The binder covers a surface of its target, a DUF192 domain-containing protein from a Candidatus Woesearchaeota archaeon, made up of a short helix, an exposed strand edge and neighbouring loops. Every structure and outcome here is a computer prediction of binding, and nothing has been measured.

Target: MAMKNITRKSKLAECAVMCTSPLQKARGLIFRRRIKDEAYLFIFEKEAYVPLHMLFVFFPIDVLYLDGRKKVVEMKECFAPFAFYQPQKKARYVIELPAGTVKISRTRIGDAISF

Starting binder: SLEELIKIAKELLKIKIEKAVEELKKAKEKGKDDVLLYVGTEVEDEDENVLYAEAYLVKLKNGKITVQKAGIYKVENGKIVVIEKPEKEPIVVR

The predicted pose of the binder on its target:
Amino acid sequence: MAMKNITRKSKLAECAVMCTSPLQKARGLIFRRRIKDEAYLFIFEKEAYVPLHMLFVFFPIDVLYLDGRKKVVEMKECFAPFAFYQPQKKARYVIELPAGTVKISRTRIGDAISF
Amino acid sequence: SLEELIKIAKELLKIKIEKAVEELKKAKEKGKDDVLLYVGTEVEDEDENVLYAEAYLVKLKNGKITVQKAGIYKVENGKIVVIEKPEKEPIVVR
Repeated sequence: MAMKNITRKSKLAECAVMCTSPLQKARGLIFRRRIKDEAYLFIFEKEAYVPLHMLFVFFPIDVLYLDGRKKVVEMKECFAPFAFYQPQKKARYVIELPAGTVKISRTRIGDAISF
Repeated sequence: SLEELIKIAKELLKIKIEKAVEELKKAKEKGKDDVLLYVGTEVEDEDENVLYAEAYLVKLKNGKITVQKAGIYKVENGKIVVIEKPEKEPIVVR
């Protein structure tokens, strides 16, 4: 299923890998290869702060944090290898994308995302 | 050997869990709650087939940091085998 920014009428990814279970969430964050035309979508039952780490990840990614209405509430562009990120806002969905995707899609805070 | 690789992967996972606990302690000191951090490790073959995977949830809720095993998987005879299922009783970190 393709992932799109409805507000900007732009594409974020050709397909989304859905990560709903604890193992999918843990495994989805462990990639040793560059993400290509895919998004990793993490779905949470309730809004929560979802820190991210890039331990043993060797390429940067873009990250979107969405509220329950699928609106972007926080972004981390070009999240570096070996870095840690503590978000300032709670999210219901977290999306990991190839680095540069936020810039190319012109995604901004408040945009609506479909998936 | 696969057993040696799994042992190394488990040691790396312990490091990830320790760092996750440290970060959630920092979040707790700043007054945050409802913080979820999934950590895991895996061993793959040359074709990127997962031979072993282990995952944990490190959570800050109601002021308490807990660590909960999410499961362990192995591939045996071409099939994914669940070795340990998620724990129902999380370990409280003080």

Each candidate is compared with the parent, the best design so far. Changed residues belong to the binder, and the partners they touch belong to the target.

Q: Helix residue Lys16 lies against His53, Leu55 and Phe56. On the first strand, Leu36 touches Phe44 and Ala48 and pairs backbones with Tyr49, Thr41 has no steady partner, and Glu44 forms a salt bridge with Arg32. Will p.Lys16Ser/p.Leu36Gln/p.Thr41Val/p.Glu44Met let the binder engage the target more strongly?

A: No, far less strongly, the model predicts. No reliable complex emerges. Polar replacements at 16 and 36 may spoil hydrophobic packing, though neither is tested alone.

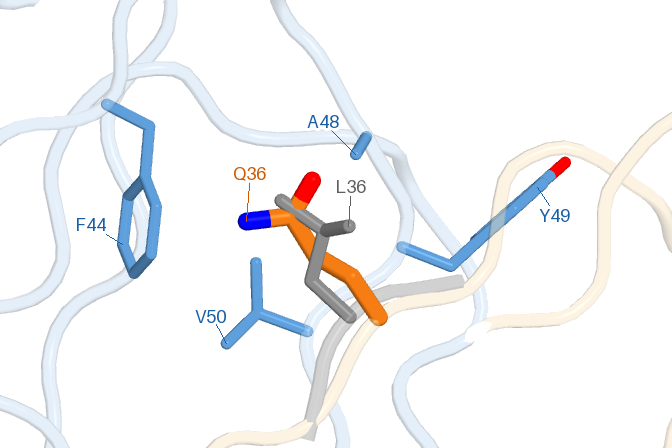
The change p.Leu36Gln near Phe44, Ala48 and Tyr49, with the old side chain gray, the new one orange and target residues blue. Only one of the repeated predictions is pictured each time, with dashes for its possible hydrogen bonds; the text follows the consensus of the predictions, so the two can differ.

Q: Besides Lys16, consider helix residue Glu23, touching Phe84 with a backbone hydrogen bond to Gln86, and strand residues Glu42, salt-bridged to Arg27, and Tyr73, against the target's Leu23. Would p.Lys16Leu/p.Glu23Leu/p.Glu42Tyr/p.Tyr73Leu be expected to raise or lower binding?

A: Raise it, most likely, and this becomes the parent. Leu16 covers Leu55 and Phe56, binder Leu23 keeps the glutamate's contacts, and Leu73 only grazes its partner. Tyr42 lies against Arg27 and Phe31 and hydrogen-bonds to Ile30's backbone. Trading charges for nonpolar surface plausibly suits these greasy patches, but the credit is shared.

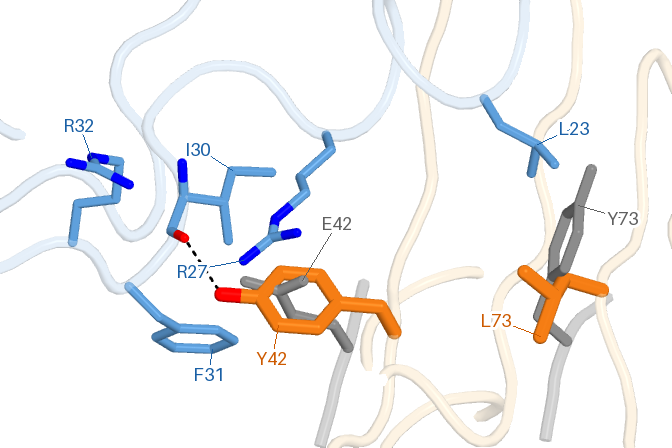
The changes p.Glu42Tyr/p.Tyr73Leu near the target's Leu23, Arg27, Ile30 and Phe31.

Q: Among the strand residues, Asp34 pairs backbones with Tyr49 and salt-bridges Lys90, Glu44 now bridges to Arg27, Ala55 touches the target's Leu23, and Ala70 touches Pro22. What's the verdict on p.Asp34Ser/p.Glu44Met/p.Ala55Met/p.Ala70Ile?

A: Very unfavourable, with much weaker predicted binding and no dependable pose. Acidic partners disappear, and the larger side chains may crowd the target's helix.

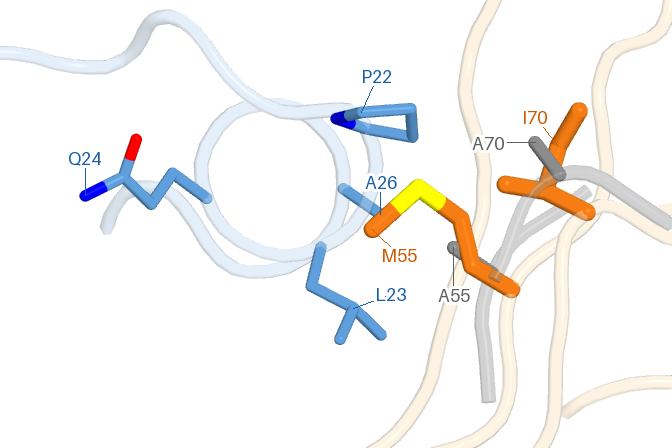
The changes p.Ala55Met/p.Ala70Ile, laid onto the parent's pose, near the target's Pro22 and Leu23.

Q: Leu12, on the helix, nestles against Phe31 and Phe56. What happens to binding when the binder carries p.Leu12Trp?

A: Predicted binding deteriorates. Trp12 keeps Phe56 but loses Phe31. Binder Lys19 leaves Leu55, although Tyr42 gains a hydrogen bond to Arg27's backbone. In this parent, the bulky ring may unsettle the helix's fit.

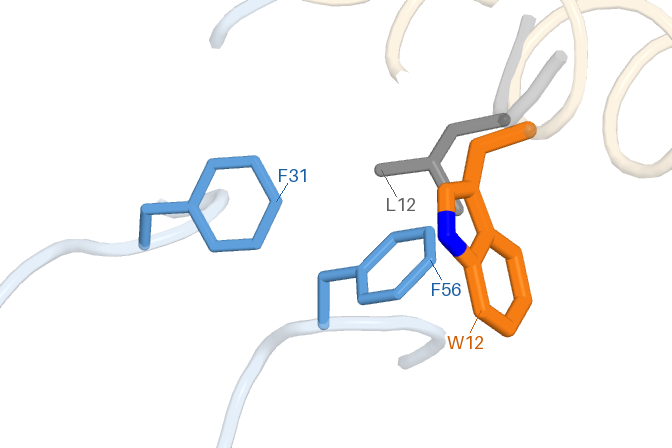
The change p.Leu12Trp beside the target's Phe31 and Phe56.

Q: Leu37, on the first strand, just brushes Pro51. Will p.Leu37Phe let the binder engage more strongly?

A: No, about as strongly in the prediction, so the parent stays. The ring reaches Pro51, Leu52, His53 and Phe84, but the binder's helix loses packing on Leu55 and Phe56 and its hydrogen bond to Gln86. Gains and losses seem to cancel.

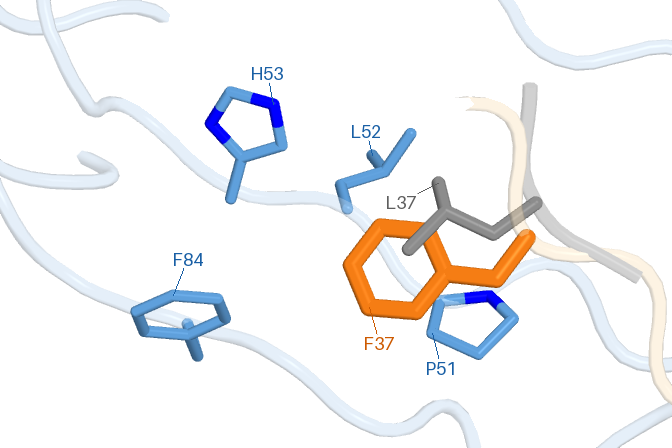
The change p.Leu37Phe among the target's Pro51, Leu52, His53 and Phe84.

Q: Leu16 covers Leu55 and Phe56, and Ala70 meets Pro22. In the loops, Asp33 skims Tyr49 and Lys90, and Val50 skims Arg27. Should p.Leu16Ala/p.Asp33Pro/p.Val50Ala/p.Ala70Ser raise or lower binding?

A: Lower it sharply, by prediction, with no trustworthy pose. Alanine at 16 probably leaves hydrophobic surface uncovered, and proline could distort the approach to the first strand.

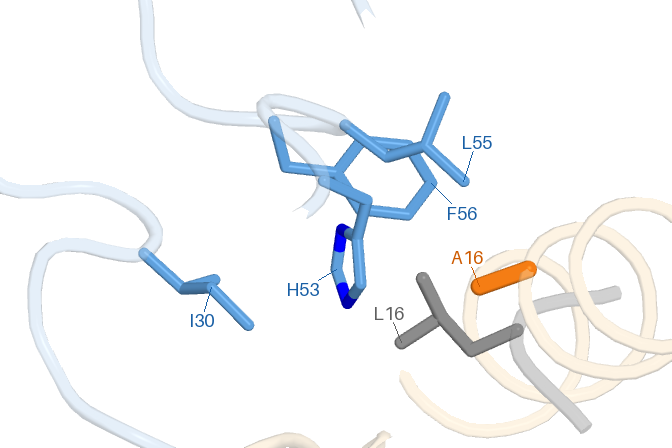
The change p.Leu16Ala near the target's His53, Leu55 and Phe56.

Q: Helix residue Lys26 grazes Gln86. Ala55 rests on the target's Leu23, which Leu73 brushes, while loop residue Glu84 hydrogen-bonds to Ser21 and touches Pro22 and Leu23. What's the verdict on p.Lys26Gly/p.Ala55Val/p.Leu73Ile/p.Glu84Arg?

A: Unfavourable, with weaker computed binding. Val55 adds Pro22 and Ala26 and Ile73 stays marginal, but Gly26 and Arg84 have no steady partners. Losing the glutamate may matter, since acids suit the start of a helix, which is where this one meets the target.

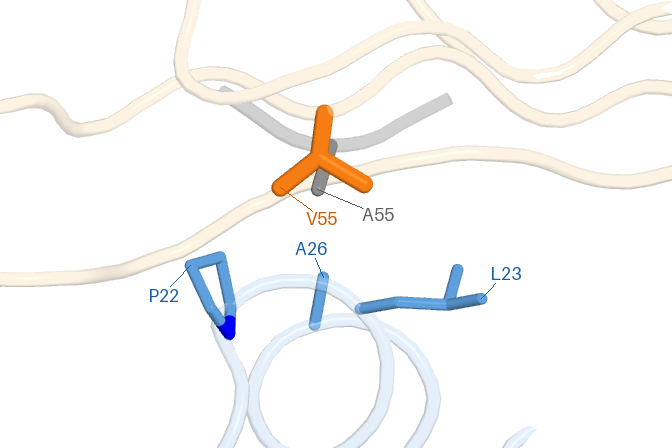
The change p.Ala55Val beside the target's Pro22, Leu23 and Ala26.

Q: Leu12 touches Phe31 and Phe56, and its helix neighbour Lys19 touches Leu55 and Phe84. Loop residue Lys32 lies along Tyr49 and hydrogen-bonds to Pro87's backbone, while Glu84 holds Ser21. What happens with p.Leu12Val/p.Lys19Gln/p.Lys32Ala/p.Glu84Asp?

A: Predicted binding deteriorates badly, and the model cannot place the binder with confidence. Every replacement is shorter, so several may fall short of their partners.

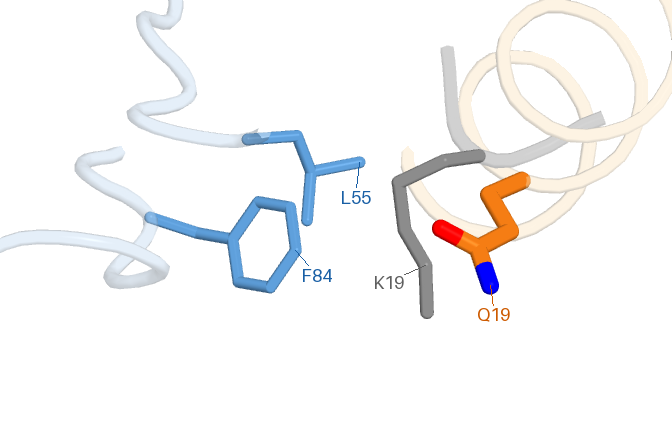
The change p.Lys19Gln, laid onto the parent's pose, near the target's Leu55 and Phe84.

Q: Take Lys32 alone, with its contacts to Tyr49 and Pro87. Will p.Lys32Arg let the binder engage more strongly?

A: No, far less strongly in the model, which finds no reliable pose. The charge is unchanged, so perhaps the broad guanidinium group fits poorly where lysine's compact tip sits.

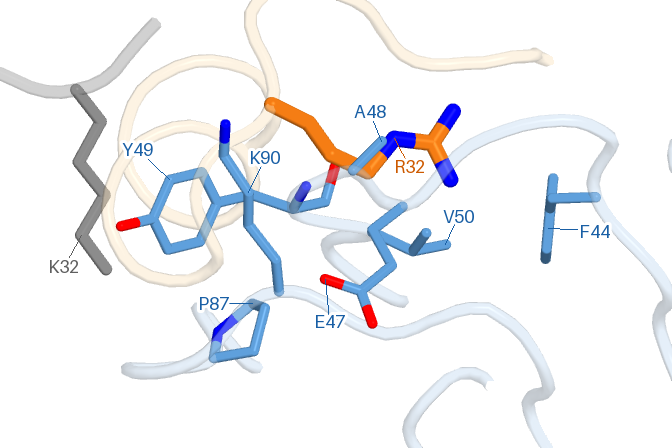
The change p.Lys32Arg, laid onto the parent's pose, near the target's Tyr49, Pro87 and Lys90.

Q: Leu12 meets Phe31 and Phe56, and Leu37 brushes Pro51. Ile83, on the fourth strand, and Ile91, in a loop, have no steady partners. Would p.Leu12Trp/p.Leu37Phe/p.Ile83Val/p.Ile91Arg be expected to raise or lower binding?

A: Raise it, most likely, and all these changes pass to the new parent. Trp12 covers Leu55 and Phe56, and Phe37 reaches Pro51, Leu52, His53 and Phe84. Binder Leu16 shifts from Phe56 to His53, and Lys19 leaves Leu55. Neither aromatic helped alone, so they may complement each other, though Val83 and Arg91 could contribute without touching the target.

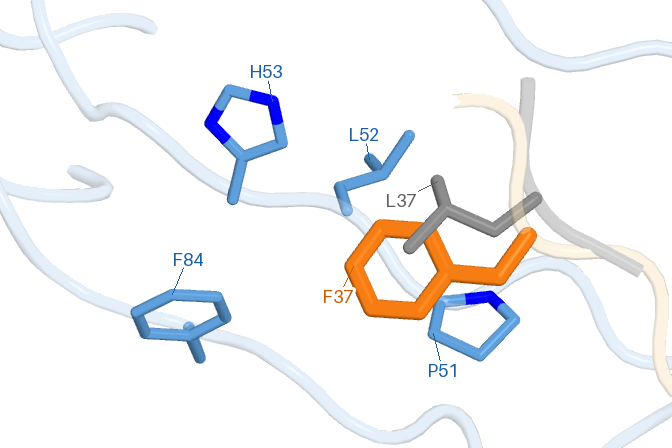
The change p.Leu37Phe with the target's Pro51, Leu52, His53 and Phe84.

Q: Asp34 engages Tyr49 and Lys90, and Tyr38 sits among Pro22, Lys25, Ala26 and Phe44. Tyr42 lies on Arg27 and hydrogen-bonds to the target helix's backbone, and Leu73 grazes that helix. What's the verdict on p.Asp34Phe/p.Tyr38Ile/p.Tyr42Gln/p.Leu73Val?

A: Strongly unfavourable: predicted binding is much weaker, with no convincing pose. Removing the tyrosine rings and the Lys90 salt bridge together probably undermines the first strand's grip.

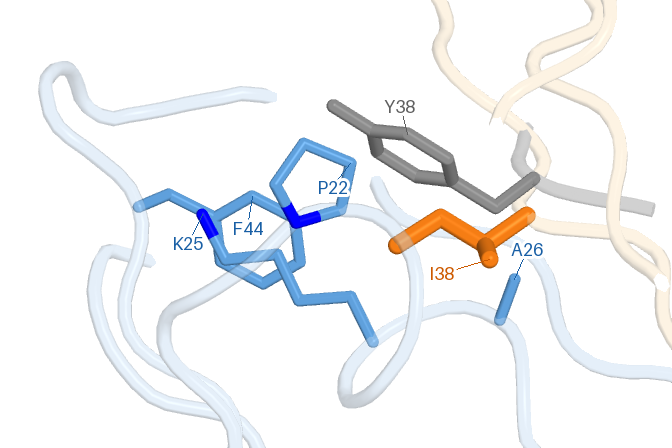
The change p.Tyr38Ile among the target's Pro22, Lys25, Ala26 and Phe44.

Q: Trp12 covers Leu55 and Phe56, Lys32 holds Tyr49 and Pro87, Leu36 touches Phe44 and Ala48, and Phe37 spans Pro51 to His53 and Phe84. What happens with p.Trp12Leu/p.Lys32Leu/p.Leu36Ile/p.Phe37Leu?

A: Binding probably deteriorates, the model says. Leu12 returns to Phe31 and Phe56, and Leu32 meets Tyr49 and Gln86 without the hydrogen bond. Ile36 loses Phe44, and Leu37 keeps only Pro51. Undoing the aromatic pair is a plausible cause.

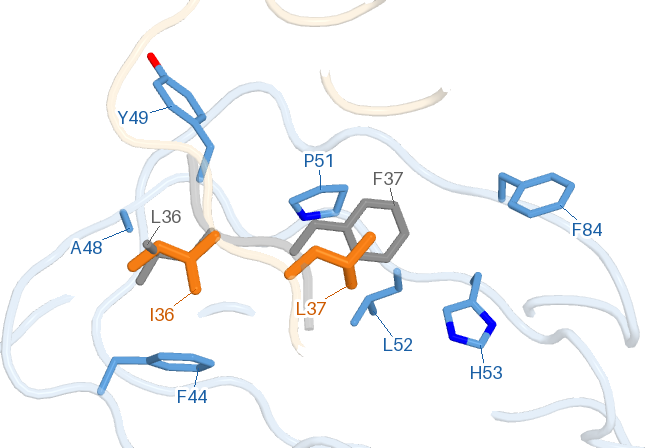
The changes p.Leu36Ile/p.Phe37Leu near the target's Phe44, Ala48, Pro51, His53 and Phe84.

Q: Binder Leu23 touches Phe84 and Gln86, Lys32 and Leu36 sit as before, and Glu44 bridges to Arg27. Will p.Leu23Lys/p.Lys32Leu/p.Leu36Met/p.Glu44Ala let the binder engage more strongly?

A: No, about as strongly by prediction, and the parent stands. Lys23 keeps only Phe84, Leu32 rests on Tyr49 and Gln86, Met36 loses Phe44 but retains the backbone pairing, and Ala44 loses the salt bridge. The contacts don't explain this tolerance, but the lost ones appear dispensable here.

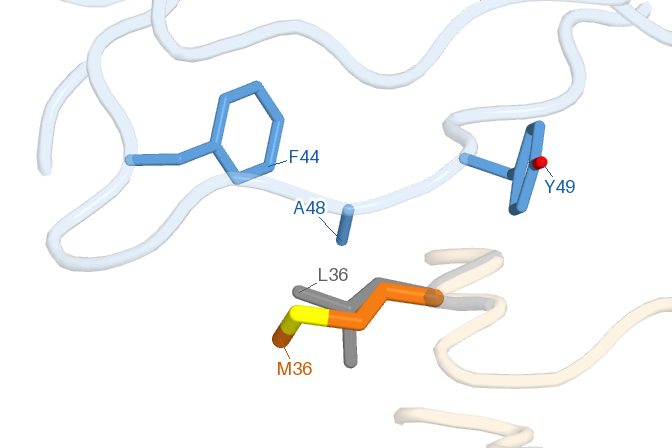
The change p.Leu36Met near the target's Phe44, Ala48 and Tyr49.

Q: Lys32 holds Tyr49 and Pro87, first-strand Val39 skims Ala26 and His53, Tyr42 lies on Arg27, and Ala55 touches the target's Leu23. Should p.Lys32Met/p.Val39Leu/p.Tyr42Gln/p.Ala55Met raise or lower binding?

A: Lower it, the prediction suggests. Met32 meets Tyr49 and Gln86, Leu39 stays marginal, and Gln42 hydrogen-bonds to Arg27 and Ile30 without the ring's packing. Met55 adds Ala26, but binder Ala70 leaves Pro22 and Glu84 releases Ser21, so extra bulk may displace the target's helix.

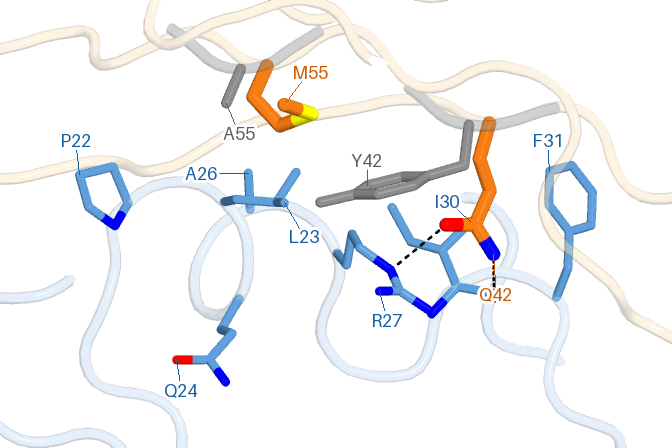
The changes p.Tyr42Gln/p.Ala55Met near the target's Leu23, Ala26, Arg27 and Ile30.

Q: Val50, in the loop before the second strand, only grazes Arg27. What's the verdict on p.Val50Pro?

A: Favourable: predicted binding improves, and this becomes the parent. Pro50 has no steady target contact, so it may act by stiffening the loop. Elsewhere, binder Leu16 gains Phe84, Ala55 gains Pro22 and Tyr42 gains a hydrogen bond to Arg27, while a few other contacts lapse.

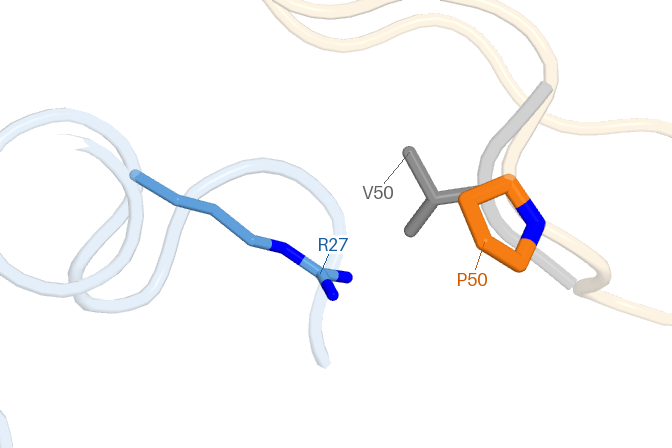
The change p.Val50Pro near the target's Arg27.

Q: Glu44 bridges to Arg27. Strand residues Glu54, Ile72 and Leu73 all brush the target's Leu23, and Glu54 also skims Ala26. What happens with p.Glu44Ser/p.Glu54Asn/p.Ile72Val/p.Leu73His?

A: Predicted binding deteriorates steeply. His73 settles against the target's Leu23, but Ser44 and Asn54 make only glancing contact and Val72 none that lasts. Binder Glu84 loses its hydrogen bonds and Ala55 leaves Pro22. Alanine at 44 was tolerated earlier, so a looser hold on the target's helix seems a better explanation than the salt bridge alone.

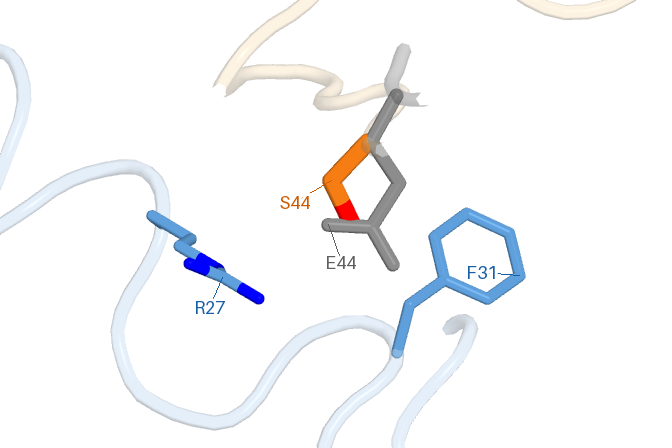
The change p.Glu44Ser near the target's Arg27 and Phe31.

Q: Lys32 still lies along Tyr49 and bonds to Pro87's backbone. Will p.Lys32Ala let the binder engage more strongly?

A: No, less strongly in the prediction. Ala32 has no steady partner, and binder Leu23 loses its hydrogen bond to Gln86. Alanine is probably too short to cover Tyr49, which leucine could still do.

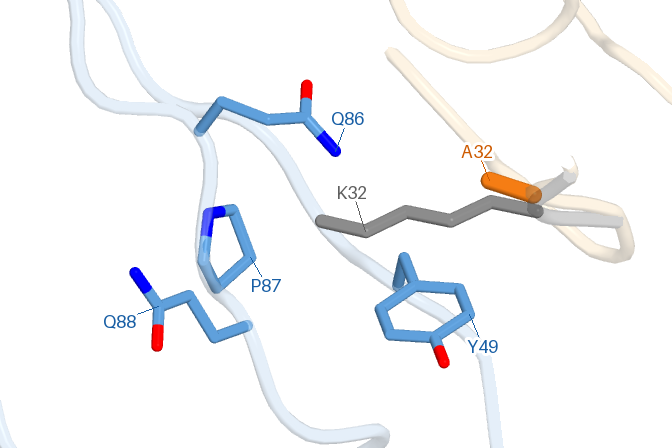
The change p.Lys32Ala near the target's Tyr49, Gln86 and Pro87.

The best design overall is the candidate that added p.Val50Pro, with a confidently modelled interface and far better predicted binding than the start. It carries p.Leu12Trp/p.Lys16Leu/p.Glu23Leu/p.Leu37Phe/p.Glu42Tyr/p.Val50Pro/p.Tyr73Leu/p.Ile83Val/p.Ile91Arg.

Final binder: SLEELIKIAKEWLKILIEKAVELLKKAKEKGKDDVLFYVGTYVEDEDENPLYAEAYLVKLKNGKITVQKAGILKVENGKIVVVEKPEKEPRVVR

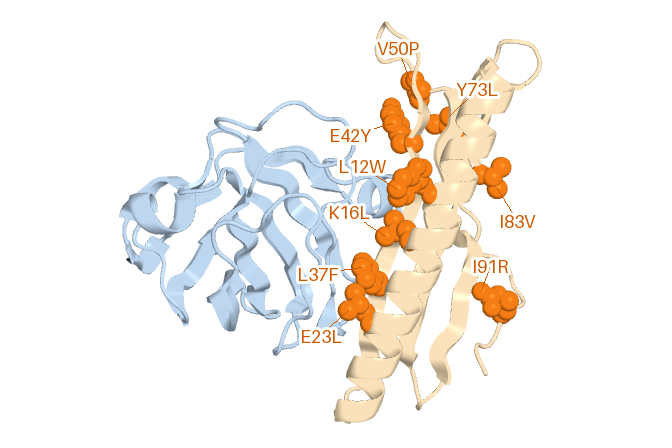
The whole final complex, with the target pale blue, the binder pale orange and side chains that differ from the start as orange spheres.

So what does this target want? The predictions favour a binder strand that pairs with the target's Tyr49, with an acid at binder position 34 facing Lys90 and a hydrophobic side chain at 36. Along the target's surface from Pro51 to Phe56 and at Phe84, they favour leucine at 16, with tryptophan at 12 and phenylalanine at 37 introduced together. Around the target's helix, they favour tyrosines at 38 and 42, small residues at 55 and 70, and glutamate at 84, although these were only varied in groups.

Single changes support lysine at 32 and proline at 50. The predictions argue against arginine or alanine at 32 and tryptophan at 12 on its own. More tentatively, they discourage shrinking the hydrophobic anchors or crowding the target's Pro22 and Leu23.